# Designing a minibinder against a bacterial Hsp20 protein

The target is a bacterial Hsp20/alpha crystallin family protein.

Target sequence: MATRIIAKEDWQHYFDHLSSIMPTFLAEIEVAGLDIGDQVEGEWVPMTGMSYDPKDDVLTVEIDNGKVMHNVRNPQQVVVDEDDAGLHSIEVKCGHGHLHIIKLREPLGLPSE

Starting binder: SEQEIRDFYQISKNRELFRIFLILFSAEVERELKAGKLKSFEDLMDIFREVLRVVKQIRERYLRRNQ

All structures and binding effects here are computed estimates, and none has been tested by experiment.

## Along the binder's second and third helices

What happens with Ala27Gln in helix 2, plus Val54Gln and Tyr62His in helix 3? Predicted binding is reduced, and the binder cannot be placed reliably. Originally, Ala27 touches target Lys93, Val54 rests against target Gly33, Leu34 and Gly37, and Tyr62 hydrogen-bonds to target Glu30. Polar glutamine may suit valine's nonpolar site poorly, but any of the changes could be responsible.

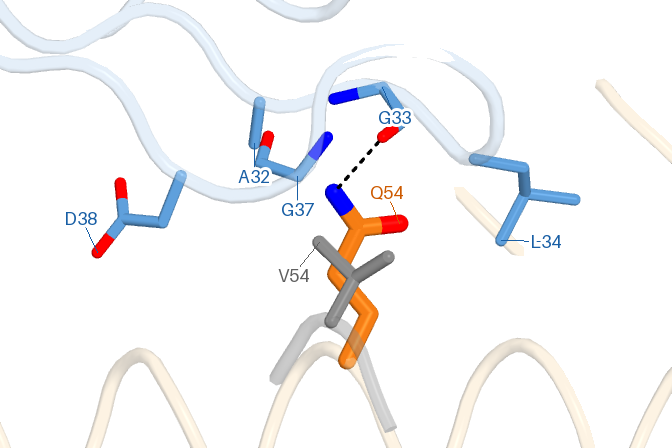
Val54Gln, with the old side chain gray, the new one orange, and target residues including Gly33, Leu34 and Gly37 blue. The close-ups each come from a single predicted structure, whose polar contacts are dashed; the text follows the consensus of the predictions, so the two can differ.

How does Val54Glu fare alongside Glu16Asp in helix 2? The variant comes out behind in the prediction, with no dependable binding arrangement. Shortening Glu16 could strain its salt bridge to target Lys103, while Glu54 would bring a charge beside the target's hydrophobic Leu34.

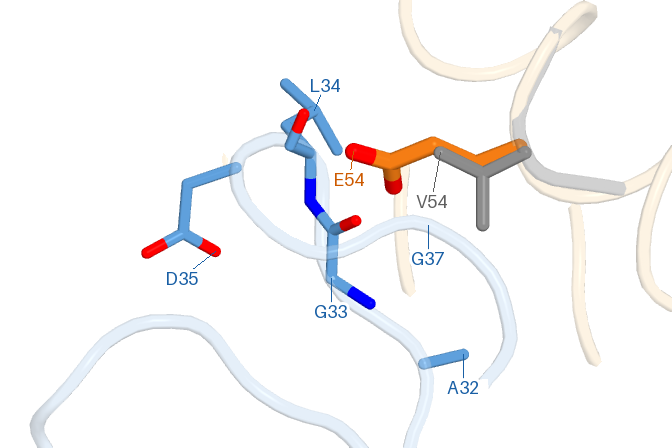
Val54Glu laid onto the earlier design's pose, near target Leu34, Asp35 and Gly37.

What about Glu28Gln in helix 2 with Ile58Arg in helix 3? The predicted effect is negative. In the starting design these positions touch target Leu34 and Asp38, respectively, but the variant's placement is too uncertain to show what replaces those contacts. The start remains the incumbent, the best design so far.

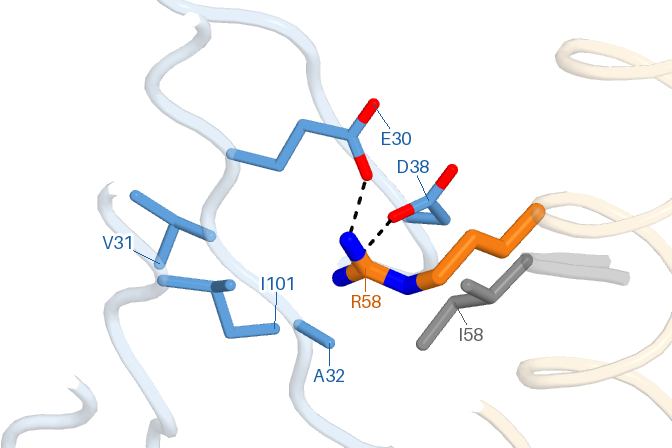
Ile58Arg near target Glu30, Asp38 and Ile101.

What follows from Asn14Ser in a loop, with Ile23Met and Ala27Met in helix 2? Predicted binding is improved, and all three enter the incumbent. Where Ile23 touches only target Leu99, Met23 also reaches Val79, Glu91 and Lys93. Met27 keeps target Lys93 and adds Gly97 and His98, while nearby Ser26 gains a hydrogen bond to that lysine. Position 14 makes no lasting contact either way. The long, flexible methionines plausibly cover the target's strands more fully, though no change is tested alone.

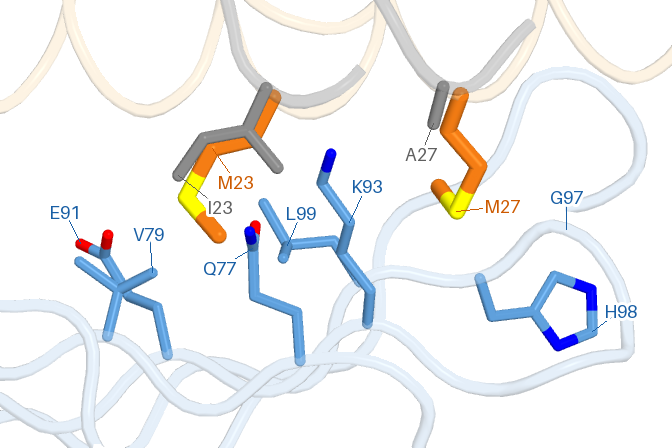
Ile23Met and Ala27Met with target Val79, Glu91, Lys93, Gly97, His98 and Leu99.

## Around the target's acidic patches

How does Tyr62Arg do on its own? It comes out ahead in the prediction and is carried forward. The hydrogen bond to target Glu30 becomes a salt bridge, an attraction that apparently outweighs having the target's positive Lys103 close by.

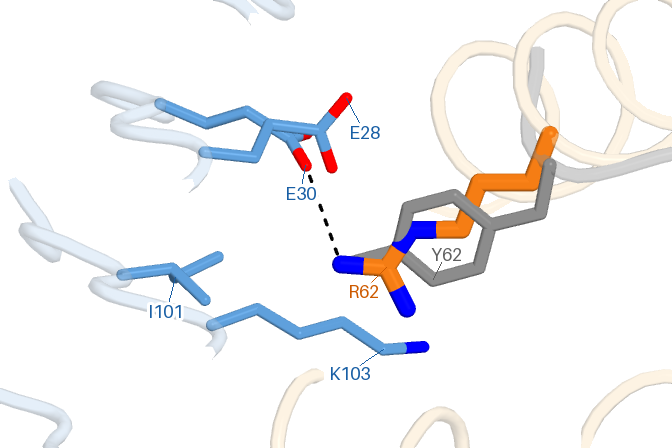
Tyr62Arg near target Glu28, Glu30 and Lys103.

What do Ile58Phe and Arg61Ile do in helix 3? They are predicted to destabilize the complex greatly. Phe58 extends beyond target Asp38 to Glu30 and Ile101. However, Arg61's salt bridges to target Glu28, Glu30, Asp38 and Glu43 give way to a simple contact with Asp38. Both new side chains are hydrophobic, probably a poor match for this acidic surface.

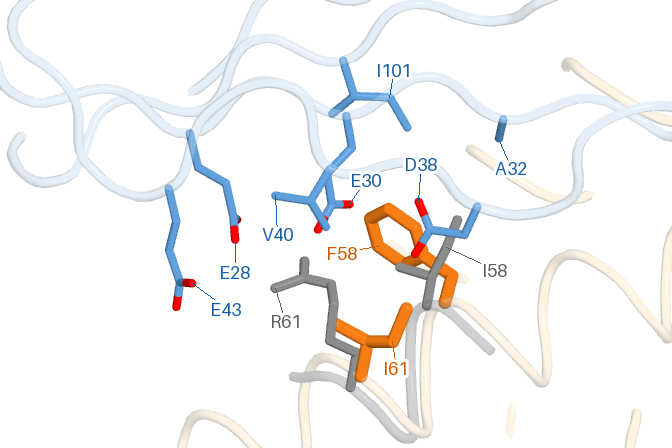
Ile58Phe and Arg61Ile among target Glu28, Glu30, Asp38 and Glu43.

What is the effect of Arg19Tyr in helix 2? Predicted binding is reduced. Tyrosine still touches target Thr3, but loses arginine's hydrogen bond to it and the salt bridges to target Asp81 and Glu91. A neutral ring seems unable to replace that charge pairing.

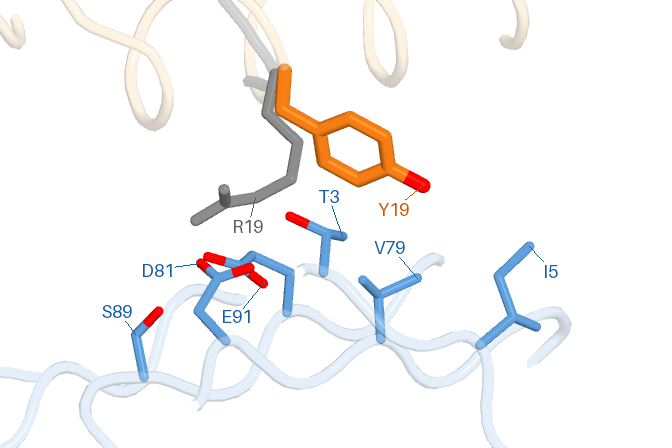
Arg19Tyr near target Thr3, Asp81 and Glu91.

Where do Gln57Asn and Arg62Ser, both in helix 3, leave the design? It falls behind the incumbent in the prediction. Gln57 hydrogen-bonds to the backbone of target Asp38, which the shorter asparagine only grazes. Ser62 gives up the bridge to target Glu30, and binder Arg53 loses its hydrogen bond to the backbone of target Leu34. Both replacements may lack the necessary reach.

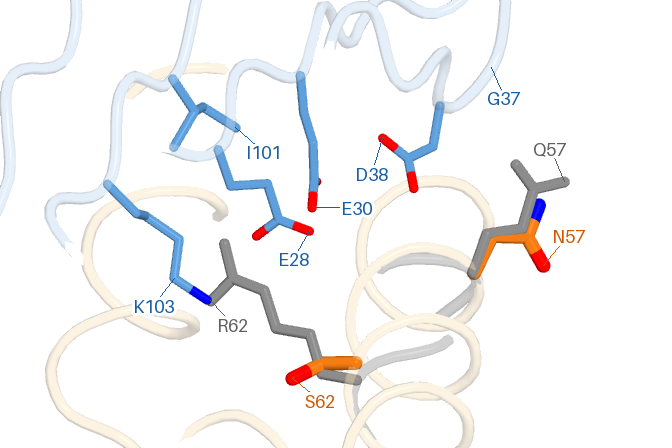
Arg62Ser and Gln57Asn with target Glu30, Asp38 and Lys103.

And Gln57Tyr together with Arg61Lys? The predicted effect is negative. Tyr57 lies against target Asp38 without the backbone hydrogen bond, and Arg53's bond is also lost. Lys61 engages both the backbone and the charge of Asp38, but none of the target glutamates. Arginine's broad charged group may be better at spanning several acids.

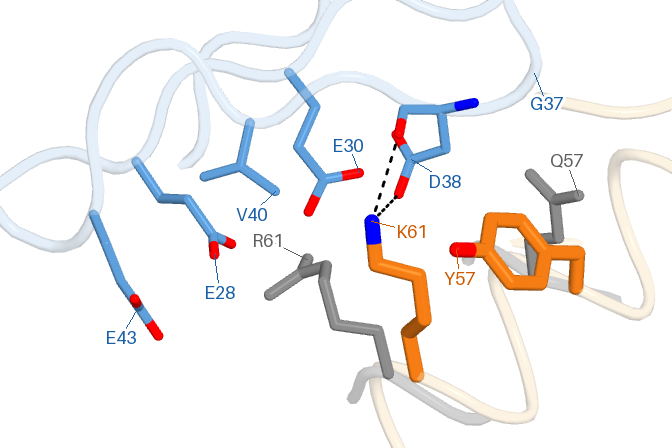
Arg61Lys and Gln57Tyr with target Glu28, Glu30, Asp38 and Glu43.

What does the charge reversal Glu50Arg do in helix 3? Predicted binding is essentially unchanged, so the incumbent stays. Either side chain leans on target Leu34, suggesting that charge matters little here. Arg53 loses its backbone bond, perhaps offset by new packing from binder Arg19 and Arg61.

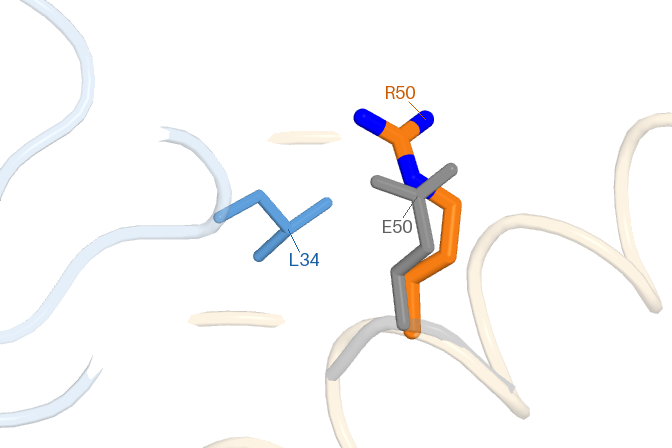
Glu50Arg beside target Leu34.

How do Arg19Leu and Ile20Met in helix 2 combine with Arg65His in helix 3? The variant comes out behind in the prediction. Met20 preserves the contacts with target Leu99 and Ile101, but Leu19 retains only target Thr3. His65 hydrogen-bonds to target Glu43, whereas arginine bridges to target Glu28 and rests on Trp44. The lost salt bridges are a likely cost, though their shares cannot be separated.

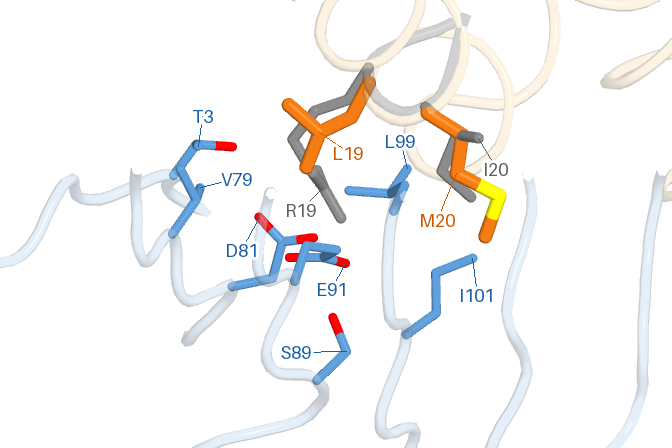
Arg19Leu and Ile20Met with target Asp81, Glu91, Leu99 and Ile101.

What if Arg15Phe in helix 2 accompanies Ile58Lys? The pair is predicted to destabilize the complex. Phe15 loses arginine's contact with target Met1. Lys58 stays against target Asp38 and forms a salt bridge to Glu30, but binder Arg62 loses its own bridge to that residue. The new interaction may simply displace an existing one.

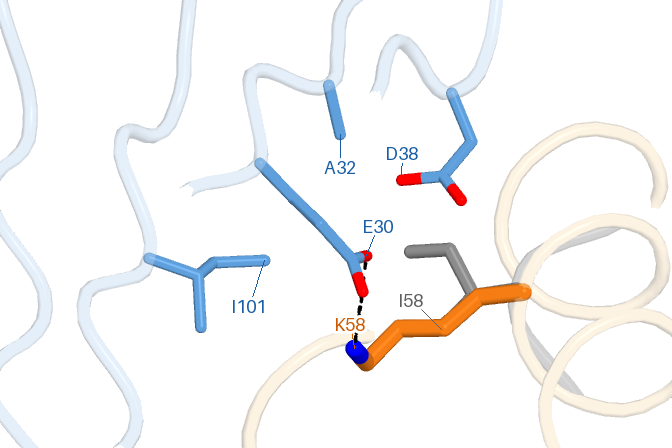
Ile58Lys near target Glu30, Asp38 and Ile101.

## The target's loops and neighboring strands

What comes of Glu4Val in helix 1 with Glu28Gln in helix 2? Predicted binding is greatly improved, and both join the incumbent. The contacts explain little: position 4 has no stable target partner before or after, position 28 touches target Leu34 either way, and binder Arg65 adds packing against target Glu43. Removing negative charges may ease the approach to an acidic target. Glu28Gln also appears in the earlier losing variant with Ile58Arg, so its own contribution is unresolved.

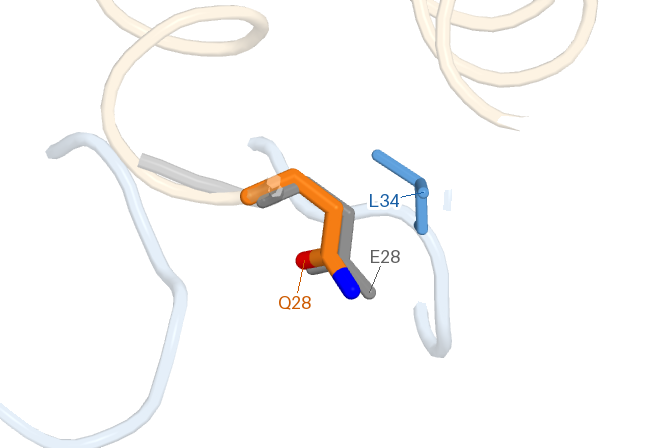
Binder Glu28Gln beside target Leu34.

How does helix 2 respond to Ser26His and Arg31Met? The prediction is about level with the incumbent, and neither is kept. Histidine preserves serine's hydrogen bond to target Lys93. Met31 stays against target Gly97 but drops the bond to the backbone of Gly95, which appears dispensable in this combination.

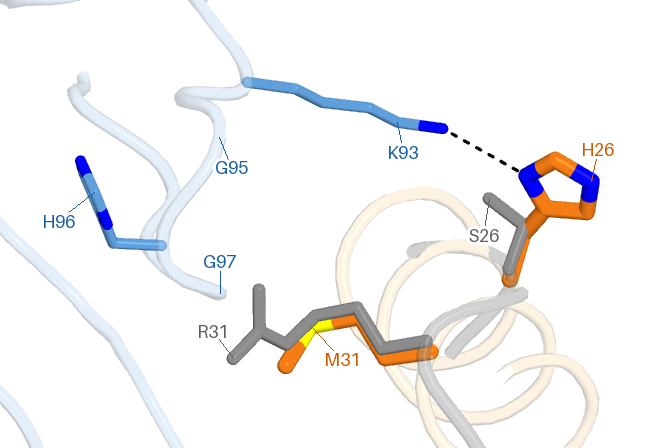
Arg31Met and Ser26His with target Lys93, Gly95 and Gly97.

What does Ile58Phe do by itself? The predicted effect is strongly negative. The ring again adds target Glu30 and Ile101 to the Asp38 contact. Meanwhile, binder Arg61 loses its bridges to target Glu28 and Glu30, gaining a bond to the Asp38 backbone instead. The bulky ring probably crowds the arginine away from its partners, so extra packing can come at a neighbor's expense.

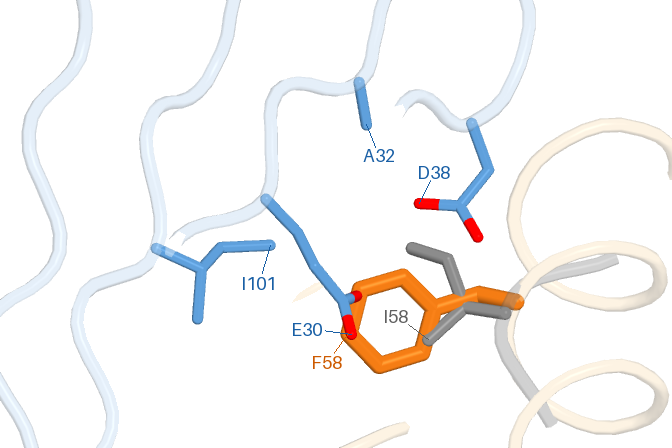
Ile58Phe among target Glu30, Ala32, Asp38 and Ile101.

What results from Glu16Gln, Met27Asp and Ile58Val together? Predicted binding is sharply reduced. Gln16 trades the salt bridge to target Lys103 for a hydrogen bond to target Glu91. Asp27 keeps target Lys93 but loses Gly97 and His98, and binder Met23 loses some packing too. Val58 still touches target Asp38. A looser fit along helix 2 is one plausible cause.

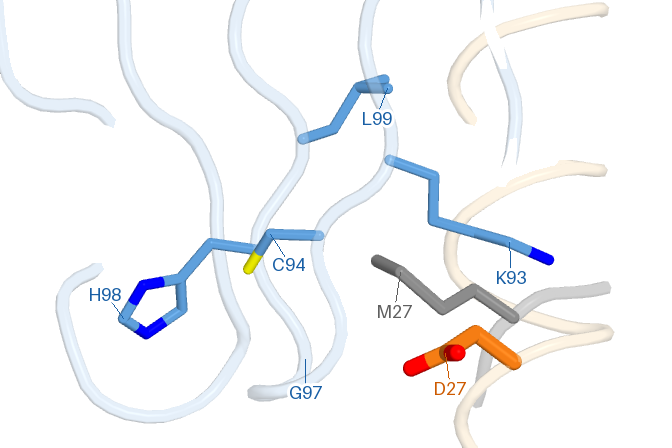
Met27Asp near target Lys93, Gly97 and His98.

How do Met23Gln and Leu24Ile fare in helix 2? Their predicted effect is roughly neutral, leaving the incumbent in place. Gln23 still reaches target Val79, Lys93 and Leu99, and hydrogen-bonds to Glu91. Ile24 keeps target Leu99 but loses Ala32. At position 23, reach may matter more than a strictly hydrophobic character.

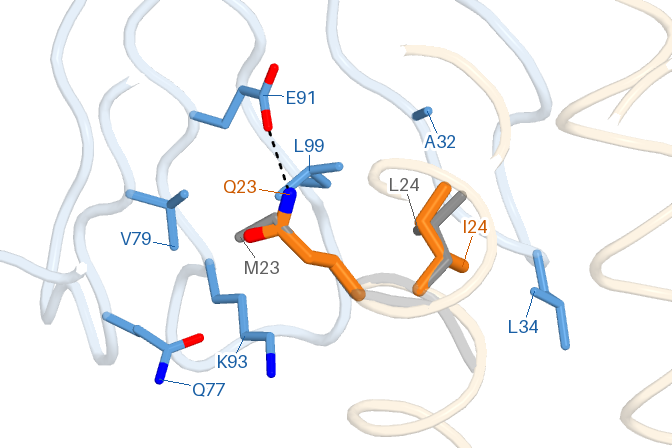
Met23Gln and Leu24Ile with target Ala32, Val79, Glu91, Lys93 and Leu99.

What happens with Arg53His, Val54Ala and Arg62Ser along helix 3? The variant comes out far behind in the prediction. None of the new residues holds a lasting contact, so the backbone bond to target Leu34, the packing against Gly37 and the bridge to Glu30 all disappear. Binder Gln57 loses its backbone bond as well. Together, the shorter side chains seem to loosen this helix's hold.

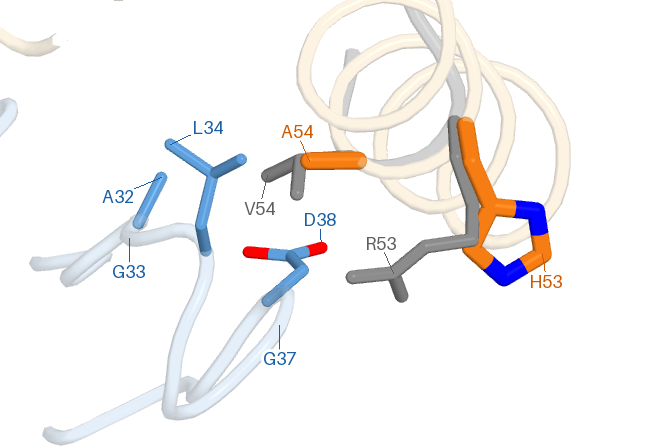
Val54Ala and Arg53His with target Leu34, Gly37 and Asp38.

How does Arg19Lys compare with the incumbent? Predicted binding is about the same, and arginine is retained. Lysine loses the hydrogen bonds to target Thr3 and Ser89 but keeps the salt bridges to Asp81 and Glu91. Set beside the tyrosine and leucine variants, this suggests that positive charge is the main requirement.

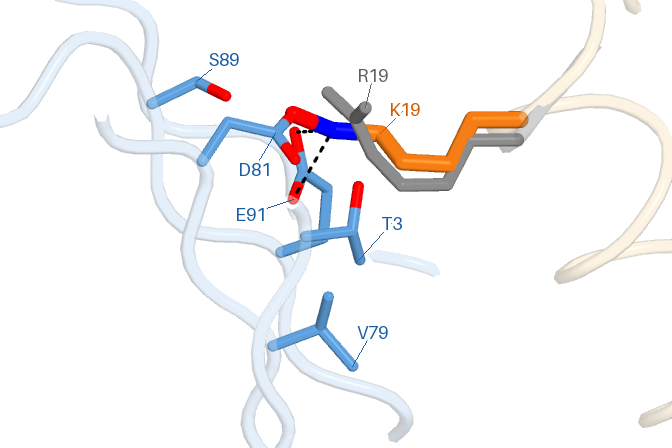
Arg19Lys near target Thr3, Asp81, Ser89 and Glu91.

## The interface as a whole

The best design overall carries Glu4Val, Asn14Ser, Ile23Met, Ala27Met, Glu28Gln and Tyr62Arg. It comes out far ahead of the start in the prediction, with a confidently modeled interface.

Final binder: SEQVIRDFYQISKSRELFRIFLMLFSMQVERELKAGKLKSFEDLMDIFREVLRVVKQIRERRLRRNQ

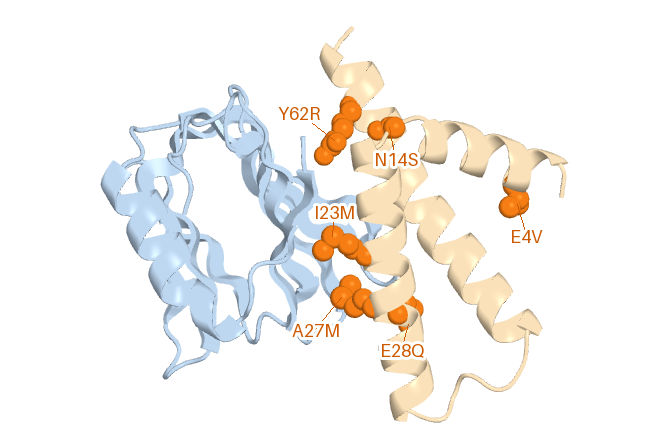
The final complex, with the target pale blue, the binder pale orange, and side chains that differ from the start as orange spheres.

The predictions favor positive side chains facing the target's acidic patches. At binder position 19, arginine or lysine pairs with target Asp81 and Glu91. On helix 3, Arg61, Arg62 and Arg65 serve the cluster around target Glu28, Glu30 and Asp38, with the clearest evidence for Arg62. Neutral residues at binder positions 4 and 28 are strongly favored over glutamates, at least as a pair.

Along helix 2, the predictions favor hydrophobic residues at 20 and 24 against target Leu99, and long, uncharged ones at 23 and 27. Methionine suits both of the latter, and glutamine appears tolerated at 23. On helix 3, they favor keeping Arg53 and Gln57 within reach of the target backbone, with compact, nonpolar Val54 and Ile58 beside them. Binder positions 26, 31 and 50 look more permissive.

The predictions disfavor phenylalanine at 58 and loss of the charge at 19. Combinations that put polar residues at 54, introduce aspartate at 27 or shorten helix 3's contacting side chains also fare poorly. Against this target, a new contact is best judged together with the existing salt bridges it may disturb.